How does a small helical protein grip a surface that is part greasy and part charged? This site on a bacterial HIT domain-containing protein sets nonpolar helix side chains beside acids, bases and exposed loop backbone, and any polar group a binder covers needs a partner to replace the water it loses.

The target sequence: MHNHASENYQCPICLAVEGVENGETMIKQTDIFFKDEQVMAFISSKFDKNGGHPLIVPIKHYENLYDLPTEIGARIFDLARQVALAVKETTHCDGITAMQNNEPAGDQHAFHYHFHIYPRYSGDELHSSILDTRVSSPEERVVLANSLRSYLEIRDK

The starting minibinder, 67 residues long, meets it with two helices: MANEARRFVGLAQFQIKLYRRERDDEEARETIRDLRSVVRKMIREGDDPEDIAALREAIGELEEVLR

Co-folded model of the target and the binder:
């Protein structure tokens, strides 16, 4: 058995997908900058020293890499390419780290598959920074989300 | 400049490029309001004054383009 969520797990990402804002999720609807029938992208609620970063998730609840259908994984990866380019254009970062964590020993803390796009700056020590995050404010996240949404909408024109 | 502050300056600069293409006054003004809220948060949290000044300058440049 590879799934770790309890039977009564209140998935904060599923709540956000359903449009719910309550005490069980830190995600605000204004954090979301892309959503279709298969995938959703939003700004992380916790910030490392480089600030917030995009997360890309399946709309349906799959806990981890092992559960994720290949077609959904391909869609997530395709969106990740577009989001990484948007981050580079809107933040002047020096590079991108894309990563995905599975199970508690792999540093997974929310039990819904989520793919990270981290902006990187030379010398930033991301791996230590993600161990010491802070809770962000909605106003910090909304400006990041709006910029990525605008970039992605322009590319579709 | 701290990396987080550099990102917000970059967002202001991106909005300038976007405004020149799309001429969306409402989106530009919304960005200005949101970035000014970030400035207020940076002040509350005691962030580096030079970073605050750089973001204010970038916001001011965006306001000039709206003029």
């Amino acid at each position: 058995m590879h799934n770790h969520a309890s039977e009564n797990y209140q998935c904060p990402i599923c709540l956000a997908v359903e449009g719910v804002e309550n005490g069980e999720t830190m995600i605000k609807q204004t954090d979301i900058f892309f959503k279709d029938e298969q995938v959703m992208a939003f700004i992380s609620s916790k910030f490392d020293k480089n600030g917030g970063h995009p997360l890309i998730v399946p709309i349906k609840h799959y806990e981890n890499l092992y559960d994720l259908p290949t077609e959904i994984g391909a869609r997530i990866f395709d969106l990740a390419r577009q989001v990484a380019l948007a981050v580079k254009e809107t933040t002047h970062c020096d590079g991108i780290t894309a990563m995905q964590n599975n199970e508690p020993a792999g540093d997974q803390h929310a039990f819904h598959y989520h793919f990270h796009i981290y902006p990187r700056y030379s010398g930033d020590e991301l791996h230590s920074s993600i161990l010491d995050t802070r809770v962000s404010s909605p106003e910090e996240r909304v400006v990041l989300a709006n910029s990525l949404r605008s970039y992605l909408e322009i590319r579709d024109k | 400049m701290a990396n987080e502050a550099r990102r917000f300056v970059g967002l202001a600069q991106f909005q300038i490029k976007l405004y020149r293409r799309e001429r969306d006054d409402e989106e530009a003004r919304e960005t200005i309001r949101d970035l000014r809220s970030v400035v207020r948060k940076m002040i509350r949290e005691g962030d580096d004054p030079e970073d605050i000044a750089a973001l204010r300058e970038a916001i001011g440049e965006l306001e000039e383009v709206l003029r």

None of these binders has been made or tested, so every structure and outcome is computed. Each variant is compared with its parent, the best design so far.

## Position 41 to arginine

What does Lys41Arg, a swap of positive side chains on the binder's second helix, do?

Result: It ranks higher and becomes the parent. Both residues form a salt bridge with target Glu140 near the like-charged Arg134, so their own contacts don't explain the gain. Elsewhere, binder Val38 settles against Glu140, while binder Arg6 loses its polar contacts.

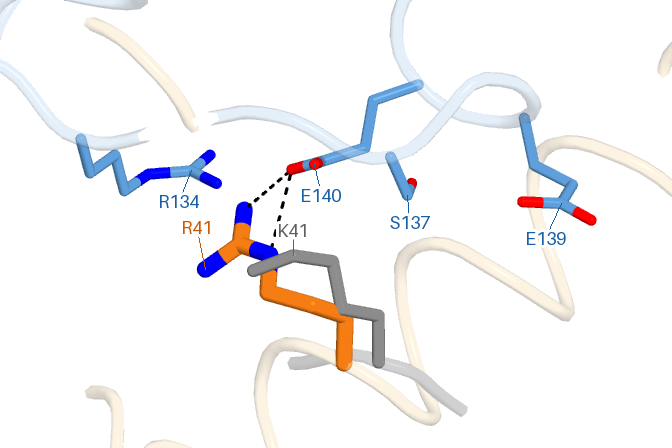
Lys41Arg near target Arg134 and Glu140, with the old side chain gray, the new one orange and target residues blue. In every panel, a dashed line is a polar contact in that particular model; the text goes by what most predictions agree on, which may be fewer bonds.

## Positions 15 and 27

How does Gln15Asn/Glu27Leu, one mutation on each helix, fare?

Result: The calculation favors the pair, and both are carried forward. Gln15 has no lasting partner, whereas the shorter Asn15 hydrogen-bonds to target Ser147. Leu27 gives up glutamate's hydrogen bond to target Ser150 and only grazes that residue and Asn146. Neither mutation can be credited alone.

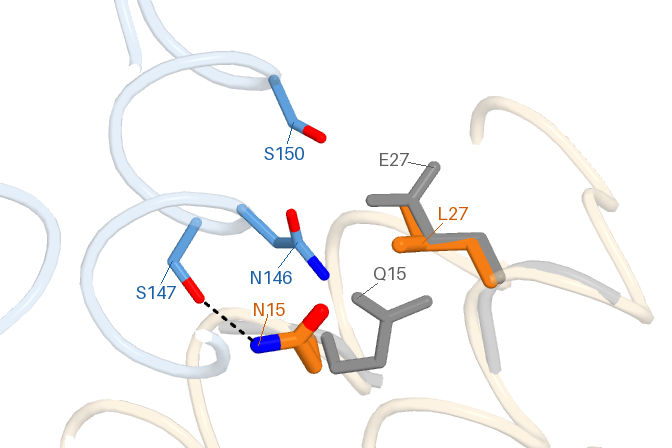
Gln15Asn/Glu27Leu beside target Asn146, Ser147 and Ser150.

## Position 8 to valine

What happens when Phe8Val shrinks a nonpolar side chain on the first helix?

Result: The variant ranks lower. The phenyl ring lies against target Glu140, Val143 and Leu144, while valine keeps no stable contact, probably because it is too short.

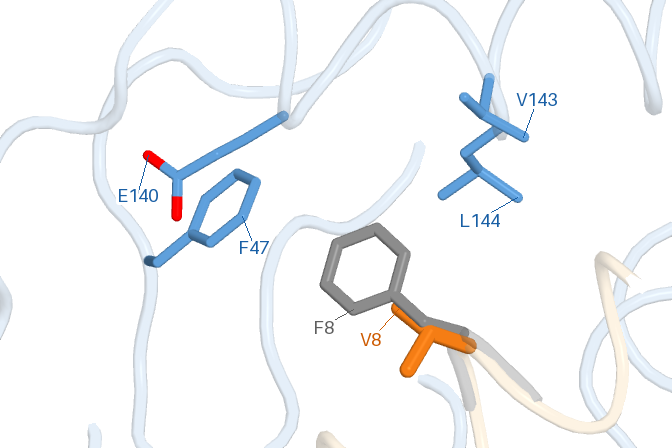
Phe8Val with target Phe47, Glu140, Val143 and Leu144.

## Position 41 to tryptophan

How does Arg41Trp, trading charge for aromatic surface, compare?

Result: It is strongly disfavored. Tryptophan rests against target Ser137 and Glu140 but cannot replace arginine's salt bridge to Glu140, which may be part of the cost.

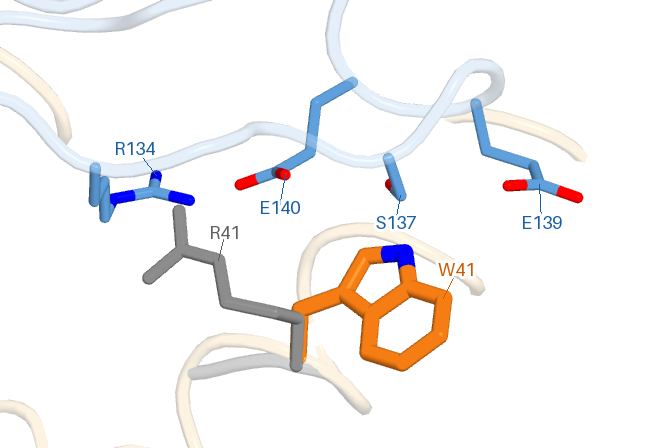
Arg41Trp among target Arg134, Ser137, Glu139 and Glu140.

## Position 34 to phenylalanine

What does Asp34Phe do on the second helix?

Result: It ranks far lower. Aspartate touches target Val142, and the ring instead meets Glu140 and Val143. Binder Glu4 also loses its salt bridge to target Arg134, suggesting that the bulk shifts how the binder sits.

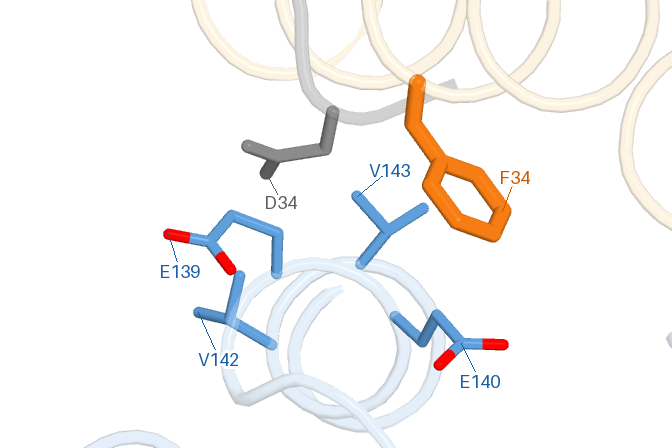
Asp34Phe near target Glu139, Glu140, Val142 and Val143.

## Position 22 to methionine

Does removing a first-helix charge with Glu22Met matter?

Result: The ranking hardly moves, and the parent stays. Glutamate contacts target Ile154 and pairs with Lys157, while methionine merely brushes both. That salt bridge appears to contribute little.

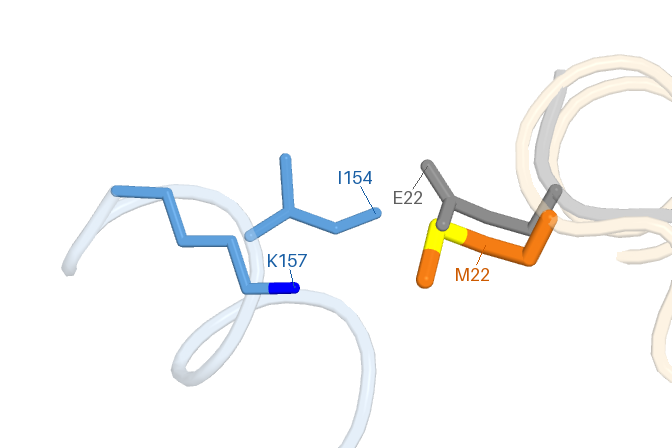
Glu22Met beside target Ile154 and Lys157.

## Positions 3 and 41

What follows when Asn3Trp/Arg41His puts a ring on each helix?

Result: The calculation heavily disfavors it. In the parent, Asn3 hydrogen-bonds to target Asn50 and Arg41 pairs with target Glu140. The variant cannot be placed reliably on the target, so its contacts are unknown, and neither mutation can be singled out.

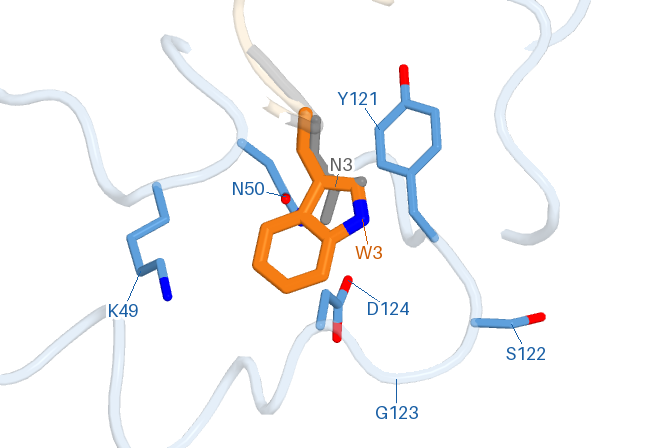
Asn3Trp near target Lys49, Asn50, Tyr121 and Asp124.

## Position 38 to serine

How does the small, polar side chain of Val38Ser perform on the second helix?

Result: This variant ranks below the parent. Valine leans on target Glu140, whereas serine finds no steady partner. Binder Glu4's salt bridge also disappears, so valine's packing may help seat this region.

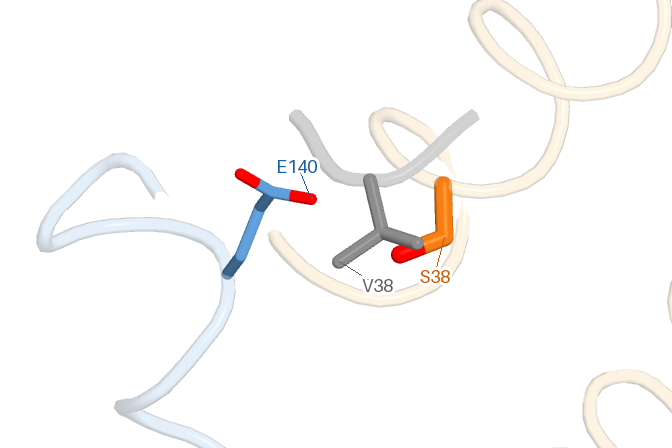
Val38Ser next to target Glu140.

## Position 41 to lysine

What does Arg41Lys, restoring the starting residue, do in the current parent?

Result: It ranks much lower. Lysine keeps the salt bridge to target Glu140 but packs against that residue, where arginine now lies against target Arg134. Arginine's broad, flat guanidinium group may fit better, though so small a contact change doesn't explain the size of the drop.

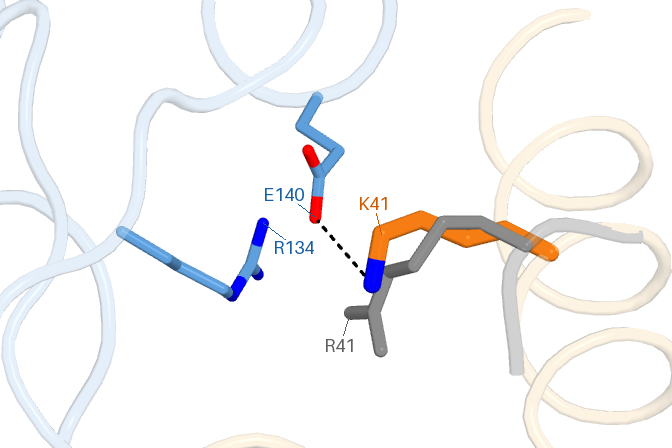
Arg41Lys with target Arg134 and Glu140.

## Position 4 to histidine

What is the effect of Glu4His, early in the first helix?

Result: The mutation is strongly disfavored. Glutamate sits against target Gly51 and forms a salt bridge with Arg134, despite the nearby negative Glu140. Histidine only skims target Lys49 and Asn50, and the lost charge pair and packing plausibly both count.

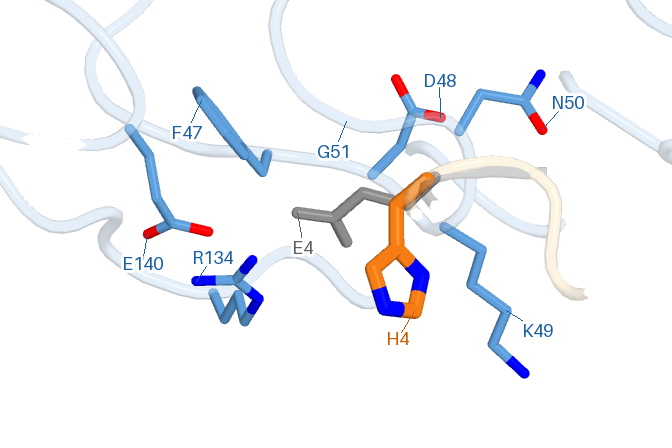
Glu4His near target Lys49, Asn50, Gly51 and Arg134.

## Positions 4 and 30

Where does Glu4Asp/Glu30Met, which shortens one acid and removes another, rank?

Result: It falls far below the parent. Asp4 keeps the salt bridge to target Arg134 but loses the packing against Gly51. On the second helix, Met30 replaces a hydrogen bond to target Asn146 with a glancing contact. Either loss, or both, could be responsible.

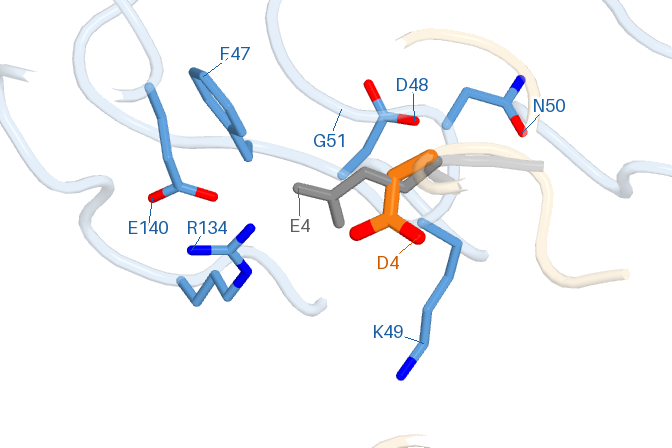
Glu4Asp near target Gly51, Arg134 and Glu140.

## Position 35 to tyrosine

How does the second helix take to Leu35Tyr?

Result: The calculation ranks it far lower. Both side chains touch target Val143, but binder Leu18 and Glu30 lose their contacts with target Ser150 and Asn146, respectively. The larger ring may nudge the helices out of place.

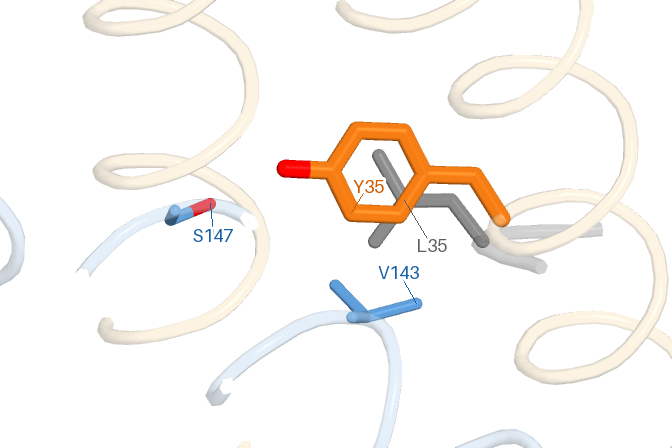
Leu35Tyr beside target Val143 and Ser147.

## Position 13 to glutamate

Does Gln13Glu, turning a first-helix amide into an acid, make a difference?

Result: It ranks about level with the parent and is not kept. Both similarly shaped residues hydrogen-bond to target His92, which seems to accept either.

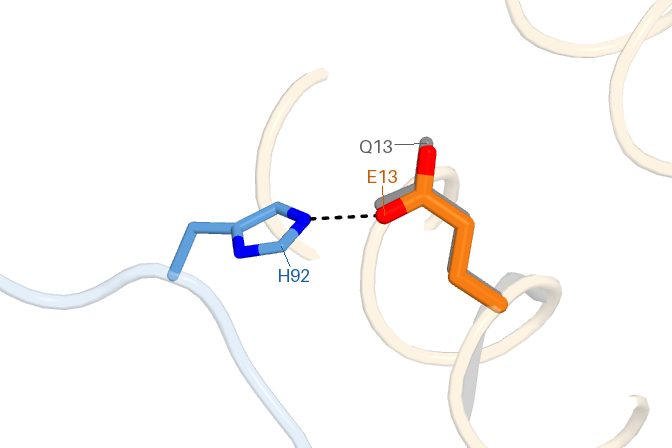
Gln13Glu next to target His92.

## Position 7 to glutamine

What happens when Arg7Gln puts a shorter, neutral side chain on the first helix?

Result: It ranks far higher and becomes the parent. Arginine hydrogen-bonds to the backbone of target Asn50 and Gly52 and touches Thr91 and Pro119. Glutamine keeps the Gly52 bond and the Thr91 contact, and adds packing against Gly51.

Nearby, binder Glu4 gains a backbone-to-backbone hydrogen bond with target Lys49, and binder Phe8 reaches target Phe47. The smaller amide probably lets the helix nestle closer to this loop.

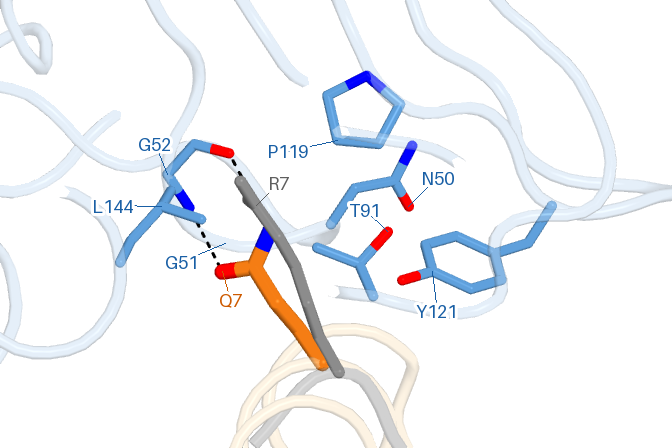
Arg7Gln among target Asn50, Gly51, Gly52, Thr91 and Pro119.

## Position 6 to lysine

How does Arg6Lys, which keeps the charge one residue along, compare?

Result: The two are roughly tied, so Arg6 stays. Lysine still lies against target Tyr121 but loses the salt bridge to Asp94 and the hydrogen bond to the His92 backbone. Those polar links appear dispensable.

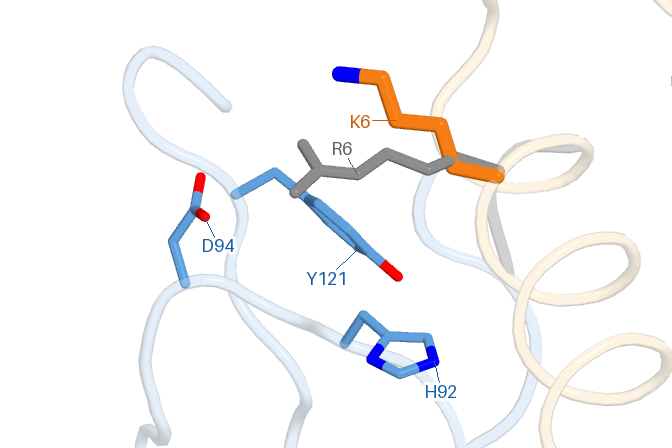
Arg6Lys with target His92, Asp94 and Tyr121.

## Position 8 to methionine

What does Phe8Met, exchanging a ring for a flexible chain, change?

Result: The calculation has no clear preference, and Phe8 remains. Methionine loses the ring's contact with target Phe47 but still reaches Glu140, as valine in the earlier parent does not. Nonpolar reach may matter more than aromaticity.

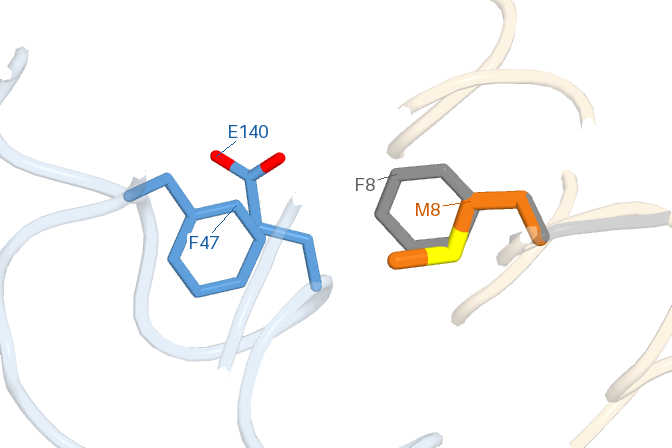
Phe8Met beside target Phe47 and Glu140.

## Position 3 to valine

How does Asn3Val, replacing an amide with a nonpolar branch, fare?

Result: It is disfavored. Valine preserves the packing against target Asn50 and Tyr121, but its side chain cannot hydrogen-bond to Asn50, a likely reason for the decline.

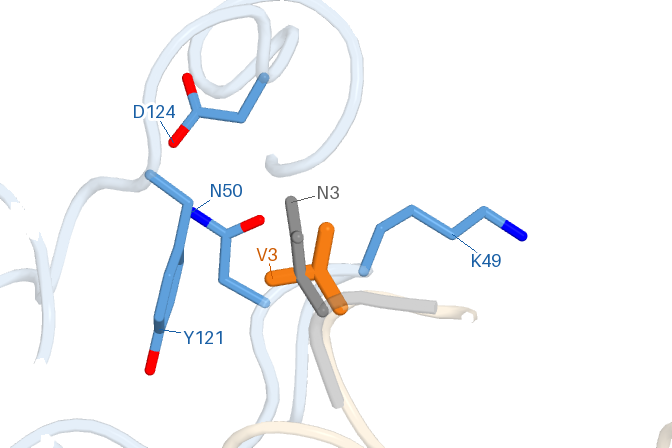
Asn3Val near target Lys49, Asn50, Tyr121 and Asp124.

## What the target wants

The best design carries Arg7Gln/Gln15Asn/Glu27Leu/Lys41Arg. It ranks far above the start, with a confidently predicted interface.

Its sequence: MANEARQFVGLAQFNIKLYRRERDDELARETIRDLRSVVRRMIREGDDPEDIAALREAIGELEEVLR

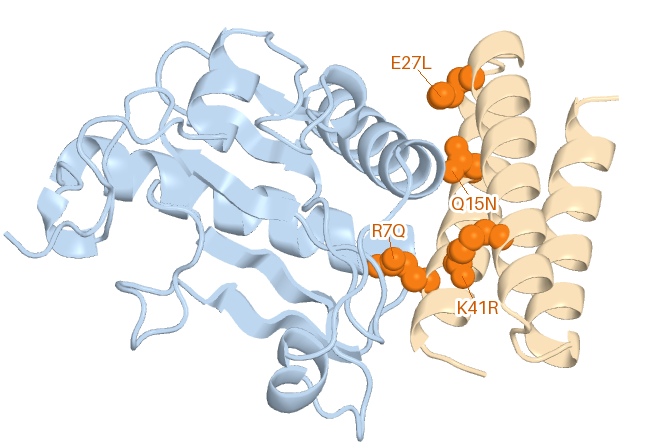
The final complex, with the target pale blue, the binder pale orange and side chains that differ from the start as orange spheres.

Against the target loop from Lys49 to Gly52, the predictions favor well-fitted polar side chains: asparagine at binder position 3, glutamine at 7, and glutamate at 4, which also pairs with target Arg134. At binder position 41 they prefer arginine to lysine or tryptophan as the partner for target Glu140.

Around target Glu140 and Val143, they favor a long nonpolar residue at binder position 8, leucine at 35 and valine at 38. Binder Asn15 and Leu27 are favored as a pair, while positions 6, 13 and 22 tolerate the substitutions tried.

The predictions argue against aromatic bulk at binder positions 34, 35 and 41, shrinking the side chains at 8 and 38, and giving up the polar contacts at 3 and 4.